# Fitting a nanobody to the small subunit of a phage terminase

How does a protein grip a surface that is oily in the middle and acidic at the edges? This site on the small subunit of a phage terminase offers leucines, isoleucines and aromatic rings, bordered by carboxylates and loop backbone. A binder has to cover the hydrocarbon without stranding polar groups away from water.

The target sequence: MSNRAPRHLSIDARKIWREIIDEYEIDDPAGLKILRVALEAYDRAQAARETIDRDGMAILDKFGQVKPHPLLAAERDNRAAFLAGLKALNLDLEPLRDRGR

The starting nanobody: QVQLVESGGGLVQAGDSLRLSCAASGRIFDRLVIGWFRQAPGKERERVASIVTIIDNPDYADSVKGRFTISRDNAKRTLYLQMNTLKPEDTAVYYCAAPKKRGSYYWGQGTQVTVSS

Numbering runs sequentially along each chain, with no antibody scheme. All structures here are computed, and every verdict on binding comes from a predicted score for the interface rather than a measurement. Each mutant is built from and compared with the reference, the best design so far.

## P99->L

What happens if leucine replaces CDR3's P99, which rests on target L93? The mutant is superior by the score and becomes the reference.

L99 lies against target Y24 and L91. In CDR1, R31 gains a hydrogen bond to Y24 and L32 packs against it, although R27 loses its salt bridge to target E23. Leucine's reach probably helps both loops settle around the tyrosine.

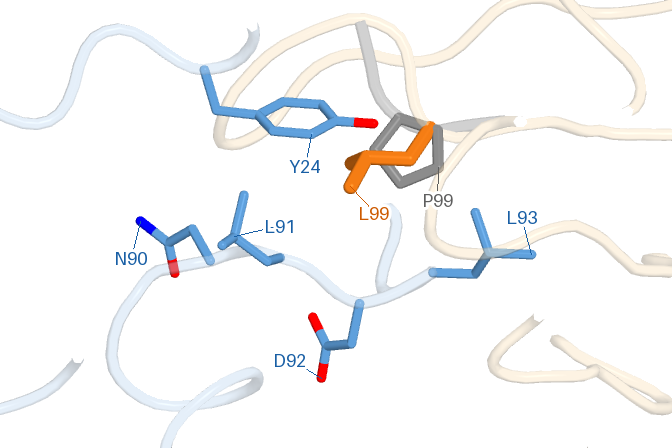
P99->L near target Y24, L91 and L93, with the old side chain gray, the new one orange and target residues blue. In every panel, a dashed line is a polar contact in that particular model; the text counts only contacts that most of the models share.

## S50->I / I54->P

How does CDR2 take two replacements, at S50 beside target L93 and at I54 against target I16 and F82? By the score, the result is far inferior.

I50 still meets L93, but framework R47 no longer does, and P54 keeps only I16. Proline may cover too little or distort the loop, though either replacement could be responsible.

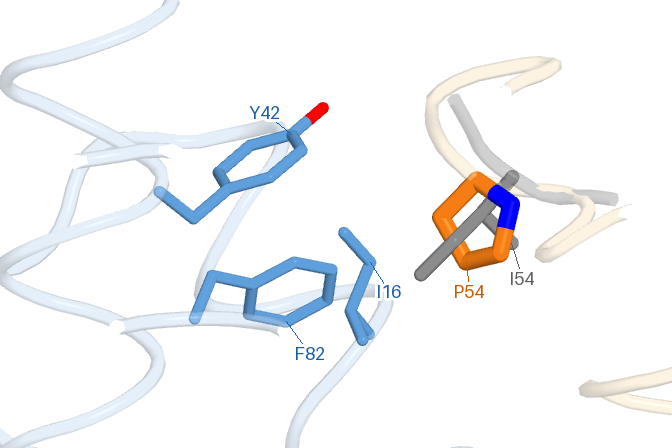
I54->P beside target I16, Y42 and F82.

## V33->F / G35->Q

Is there room for larger residues in CDR1, where V33 packs against target L93 and G35 only grazes it? This pair is far inferior by the score.

The model cannot place the binder with confidence, so there are no new contacts to interpret. Crowding is plausible but unproven.

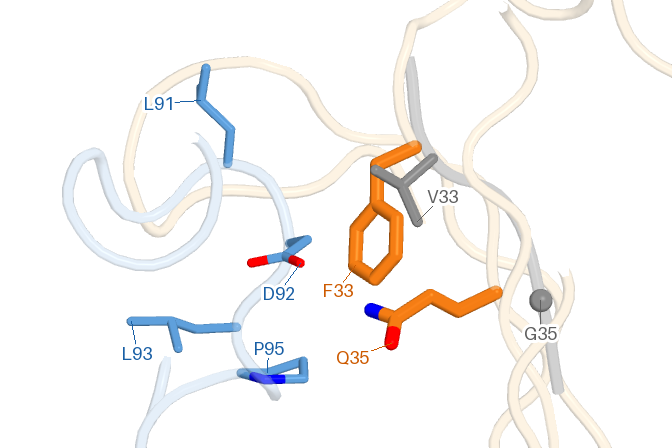
V33->F / G35->Q near target L91, D92, L93 and P95.

## S50->H

What does histidine do in place of CDR2's S50, a neighbor of target L93? The score is essentially unchanged, and the reference stays.

H50 keeps that contact, while binder L32 slips off target I20. Position 50 apparently accepts a larger side chain without profiting from it.

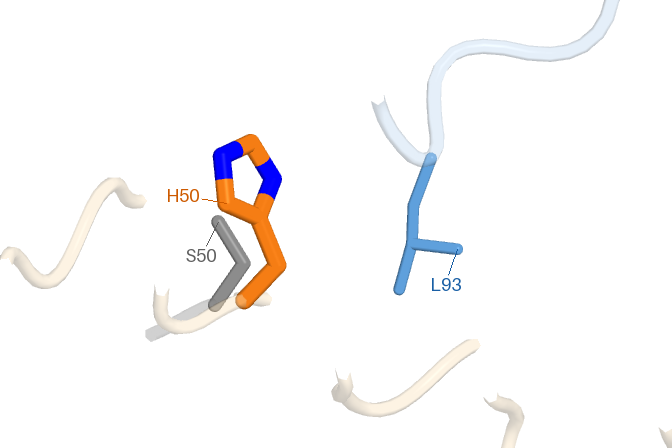
S50->H next to target L93.

## I55->L / R102->Q

CDR2's I55 touches target Y42, R79, F82 and L83. CDR3's R102 packs on target I26, L89 and L91, hydrogen-bonds to the L89 backbone and forms a salt bridge with D28. How do leucine and glutamine compare? Together they are inferior by the score.

Both retain those partners except D28, and framework F37 leaves target P95. The lost charge pair is a likely cost, though leucine's different branching may also matter.

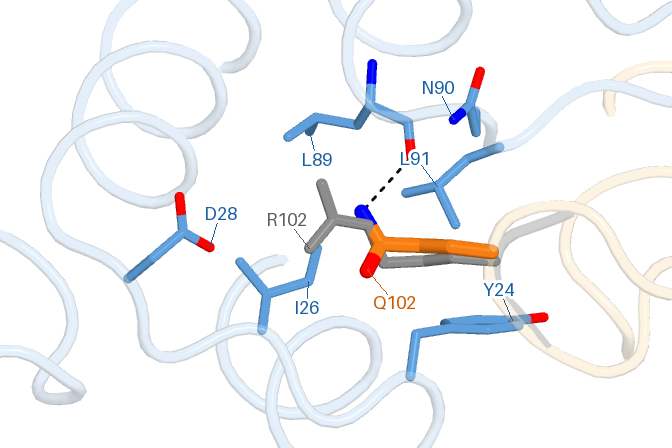
R102->Q among target I26, D28, L89 and L91.

## R27->Q

Does it matter if CDR1's R27, now without a lasting target contact, becomes glutamine? Mutant and reference are about level by the score, so arginine stays.

Q27 finds no steady partner either, which suggests that this position now lies outside the working interface.

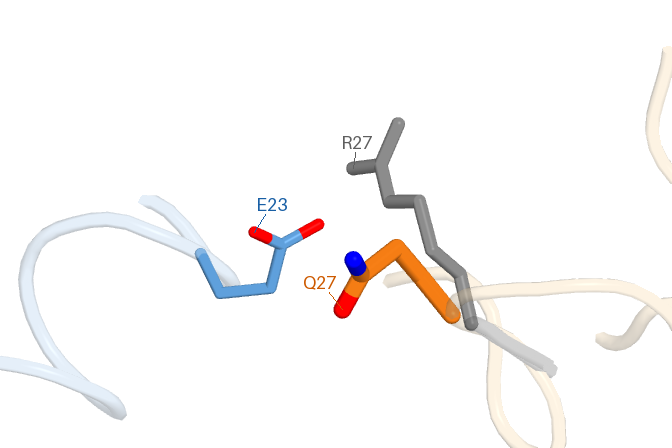
R27->Q with target E23.

## L99->F

CDR3's L99 sits against target Y24 and L91, so what would a ring do there? The score rates phenylalanine far inferior.

F99 adds contacts with target N90 and D92, and binder R102 also reaches N90. However, binder G103 loses its backbone hydrogen bond to N90, and L32 leaves target I20. The ring seems to pry the loop out of position despite touching more.

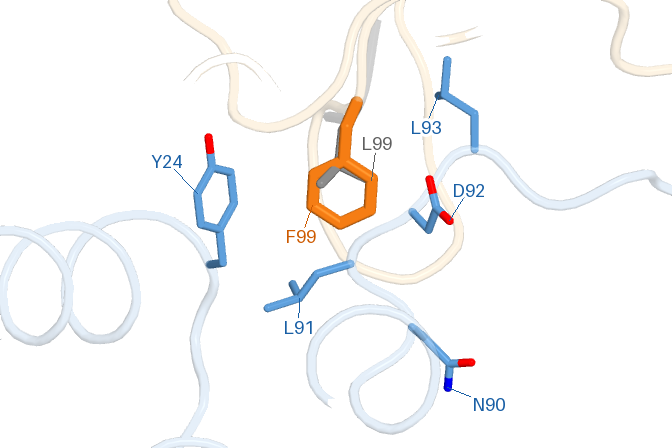
L99->F beside target Y24, N90, L91 and D92.

## V33->W / Y105->L

CDR1's V33 touches target L93, while CDR3's Y105 lies along L93, E94 and P95 and hydrogen-bonds to the backbone of D92 and E94. What if the aromatic bulk moves to position 33? The mutant comes out inferior by the score.

W33 spreads across target L91, D92 and L93 and bonds to the L91 backbone, but L105 keeps only L93. Tryptophan's gains may not repay the loss of tyrosine's hydrogen bonds.

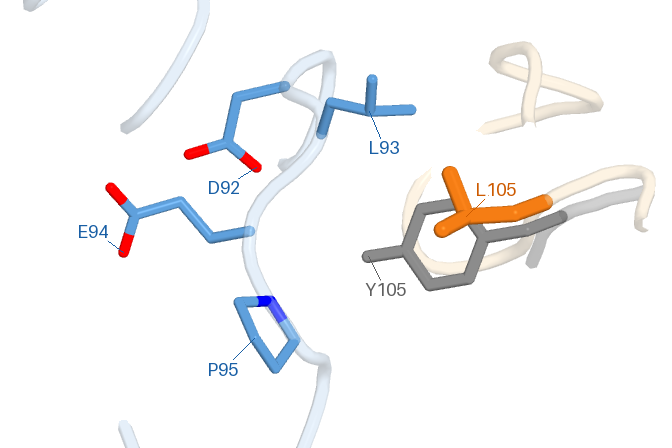
Y105->L along target D92, L93, E94 and P95.

## R102->N / G103->E

In CDR3, R102 links target D28 to the patch around L89, and G103 bonds backbone to backbone with target N90. How do asparagine and glutamate fare? They prove far inferior by the score.

N102 holds nothing steadily, and E103 hydrogen-bonds to N90 without the backbone pairing. Losing arginine's reach while adding negative charge near an acidic surface probably explains much of the drop.

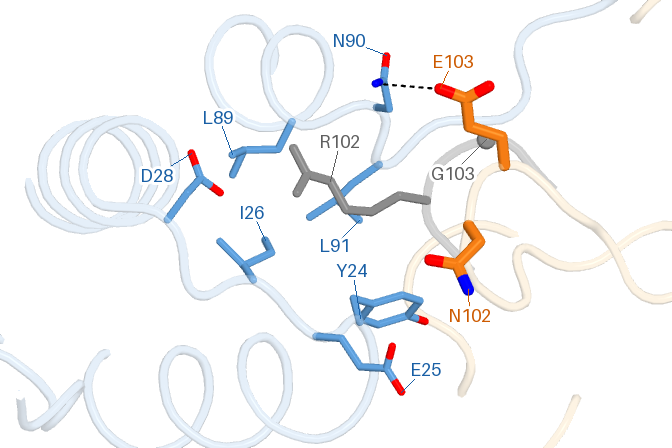
R102->N / G103->E near target D28, L89 and N90.

## V52->M

What comes of lengthening CDR2's V52, which touches target L83? The score hardly moves, and valine is retained.

M52 reaches target F82 and L86 as well as L83, but binder L32 loses L86. The methionine may largely be taking over a neighbor's job.

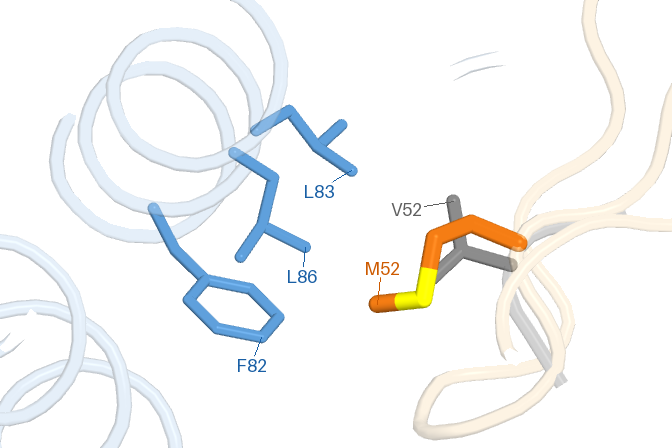
V52->M against target F82, L83 and L86.

## L32->W

CDR1's L32 nestles among target I20, Y24, L86 and L91, with its backbone hydrogen-bonded to Y24. How does tryptophan fit? It is far inferior by the score.

W32 keeps I20 and L86 and gains target I16 and F82, but abandons Y24 and L91. Binder R31 also stops packing on Y24. The large ring appears to pull CDR1 away from that tyrosine.

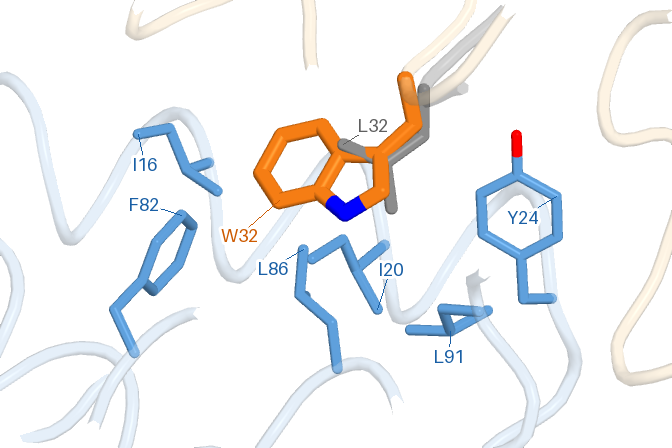
L32->W among target I16, I20, Y24, F82, L86 and L91.

## P58->T / G103->N

CDR2's P58 has no stable target contact, and CDR3's G103 pairs with the backbone of target N90. What do threonine and asparagine bring? This mutant is superior by the score, and both replacements enter the reference.

N103 preserves the backbone bond and adds packing on N90, while binder L32 loses target I20. T58 still has no steady partner. The added packing could explain the gain, but so could a change in CDR2's flexibility.

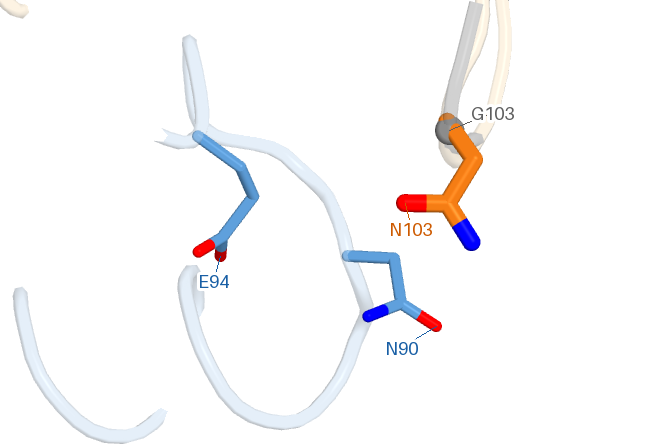
G103->N beside target N90 and E94.

## R31->K / L99->G

CDR1's R31 forms a salt bridge with target E23 and both packs on and hydrogen-bonds to Y24, while CDR3's L99 covers target Y24 and L91. Can lysine and glycine stand in? By the score, they are far inferior.

K31 holds only E23, G99 scarcely reaches the target, and binder L32 loses its backbone bond to Y24. Binder D59 also comes near the like charge of target E94. The loosened grip on Y24 is the likeliest cause.

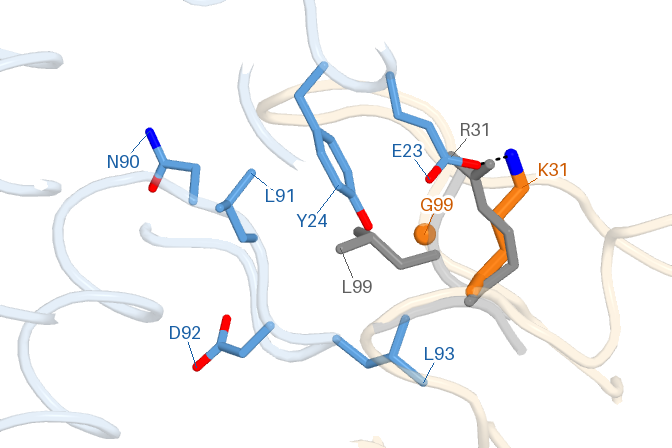
R31->K / L99->G near target E23, Y24 and L91.

## V52->F / R102->F

What if phenylalanine replaces both CDR2's V52, on target L83, and CDR3's R102, which engages target I26, D28 and L89? The outcome is far inferior by the score.

F52 touches target L83, K87 and D92, but F102 merely brushes Y24 and E25, and binder N103 lets go of target N90. A ring cannot supply arginine's polar bonds, so CDR3 may have lost an anchor.

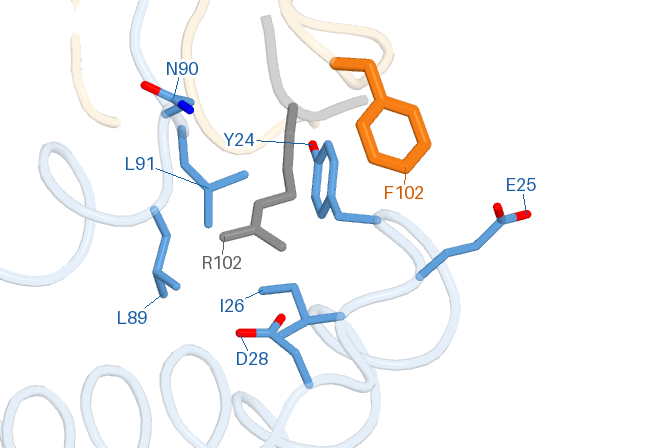
R102->F near target Y24, E25, I26, D28 and L89.

## I55->Y / N103->T

CDR2's I55 meets target Y42, R79, F82 and L83, and CDR3's N103 holds target N90. How do tyrosine and threonine perform? The score marks them as inferior.

Y55 loses L83, and T103 only skims N90, without the backbone bond. Threonine's branching may disfavor the turn that glycine and asparagine allow, but neither replacement is tested alone.

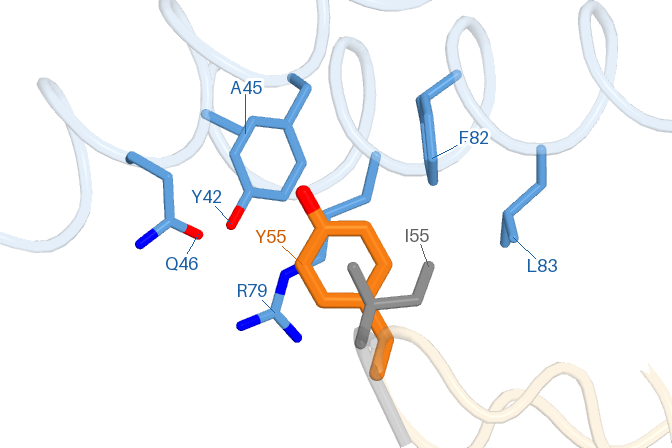
I55->Y among target Y42, R79, F82 and L83.

## L99->P / Y105->H

In CDR3, L99 packs on target Y24 and L91, and Y105 touches target L93 and bonds to the D92 backbone. What follows from restoring proline and introducing histidine? The combination is far inferior by the score.

P99 contacts L91 and L93 but not Y24, and binder R31 and L32 lose their hydrogen bonds to that tyrosine. H105 touches target L93 and L96 but misses the D92 bond. Undoing the earlier leucine gain probably contributes, and histidine may add to the cost.

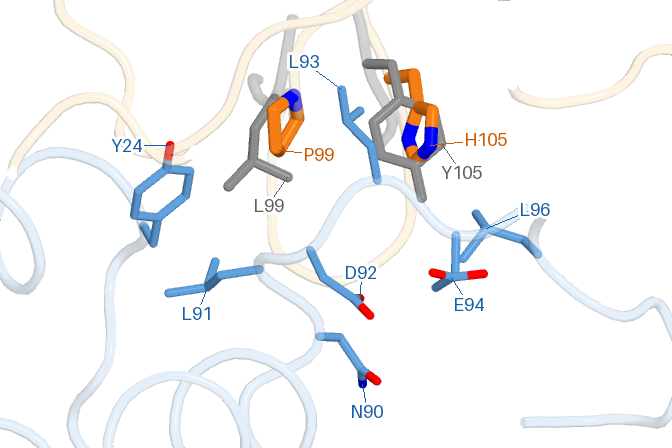
L99->P / Y105->H near target Y24, L91, D92, L93 and L96.

## What this target wants

The best design carries P58->T / P99->L / G103->N. It is far superior to the start by the score, although its predicted interface is only moderately confident.

Its sequence: QVQLVESGGGLVQAGDSLRLSCAASGRIFDRLVIGWFRQAPGKERERVASIVTIIDNTDYADSVKGRFTISRDNAKRTLYLQMNTLKPEDTAVYYCAALKKRNSYYWGQGTQVTVSS

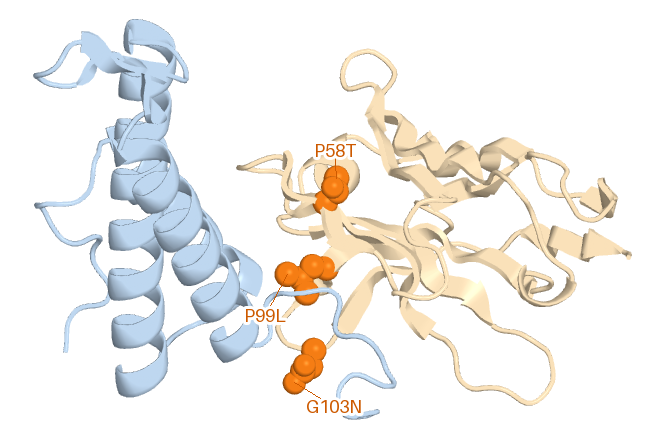
The final complex, with the target pale blue, the binder pale orange and side chains that differ from the start as orange spheres.

The predictions favor medium-sized aliphatic residues at the center. Binder L32 and L99 cover target Y24 and L91, supported by R31's bonds to E23 and Y24. Binder I54 and I55 cover the helical patch around target F82, while V33, F37 and Y105 help surround target L93.

At the edge, the models favor long cations, with binder K101 facing target E25 and R102 reaching D28. They also favor backbone hydrogen bonds, from binder N103 to target N90 and from Y105 to D92. Much of this evidence comes from paired replacements, so individual contributions remain uncertain.

Binder positions 27, 50 and 52 each tolerate a replacement without predicted benefit. The predictions argue against large rings at 32 or 99, proline or glycine at 99, and removing the charge at 102. New contacts appear to be worth little when they displace the hold on target Y24 or the loop around N90.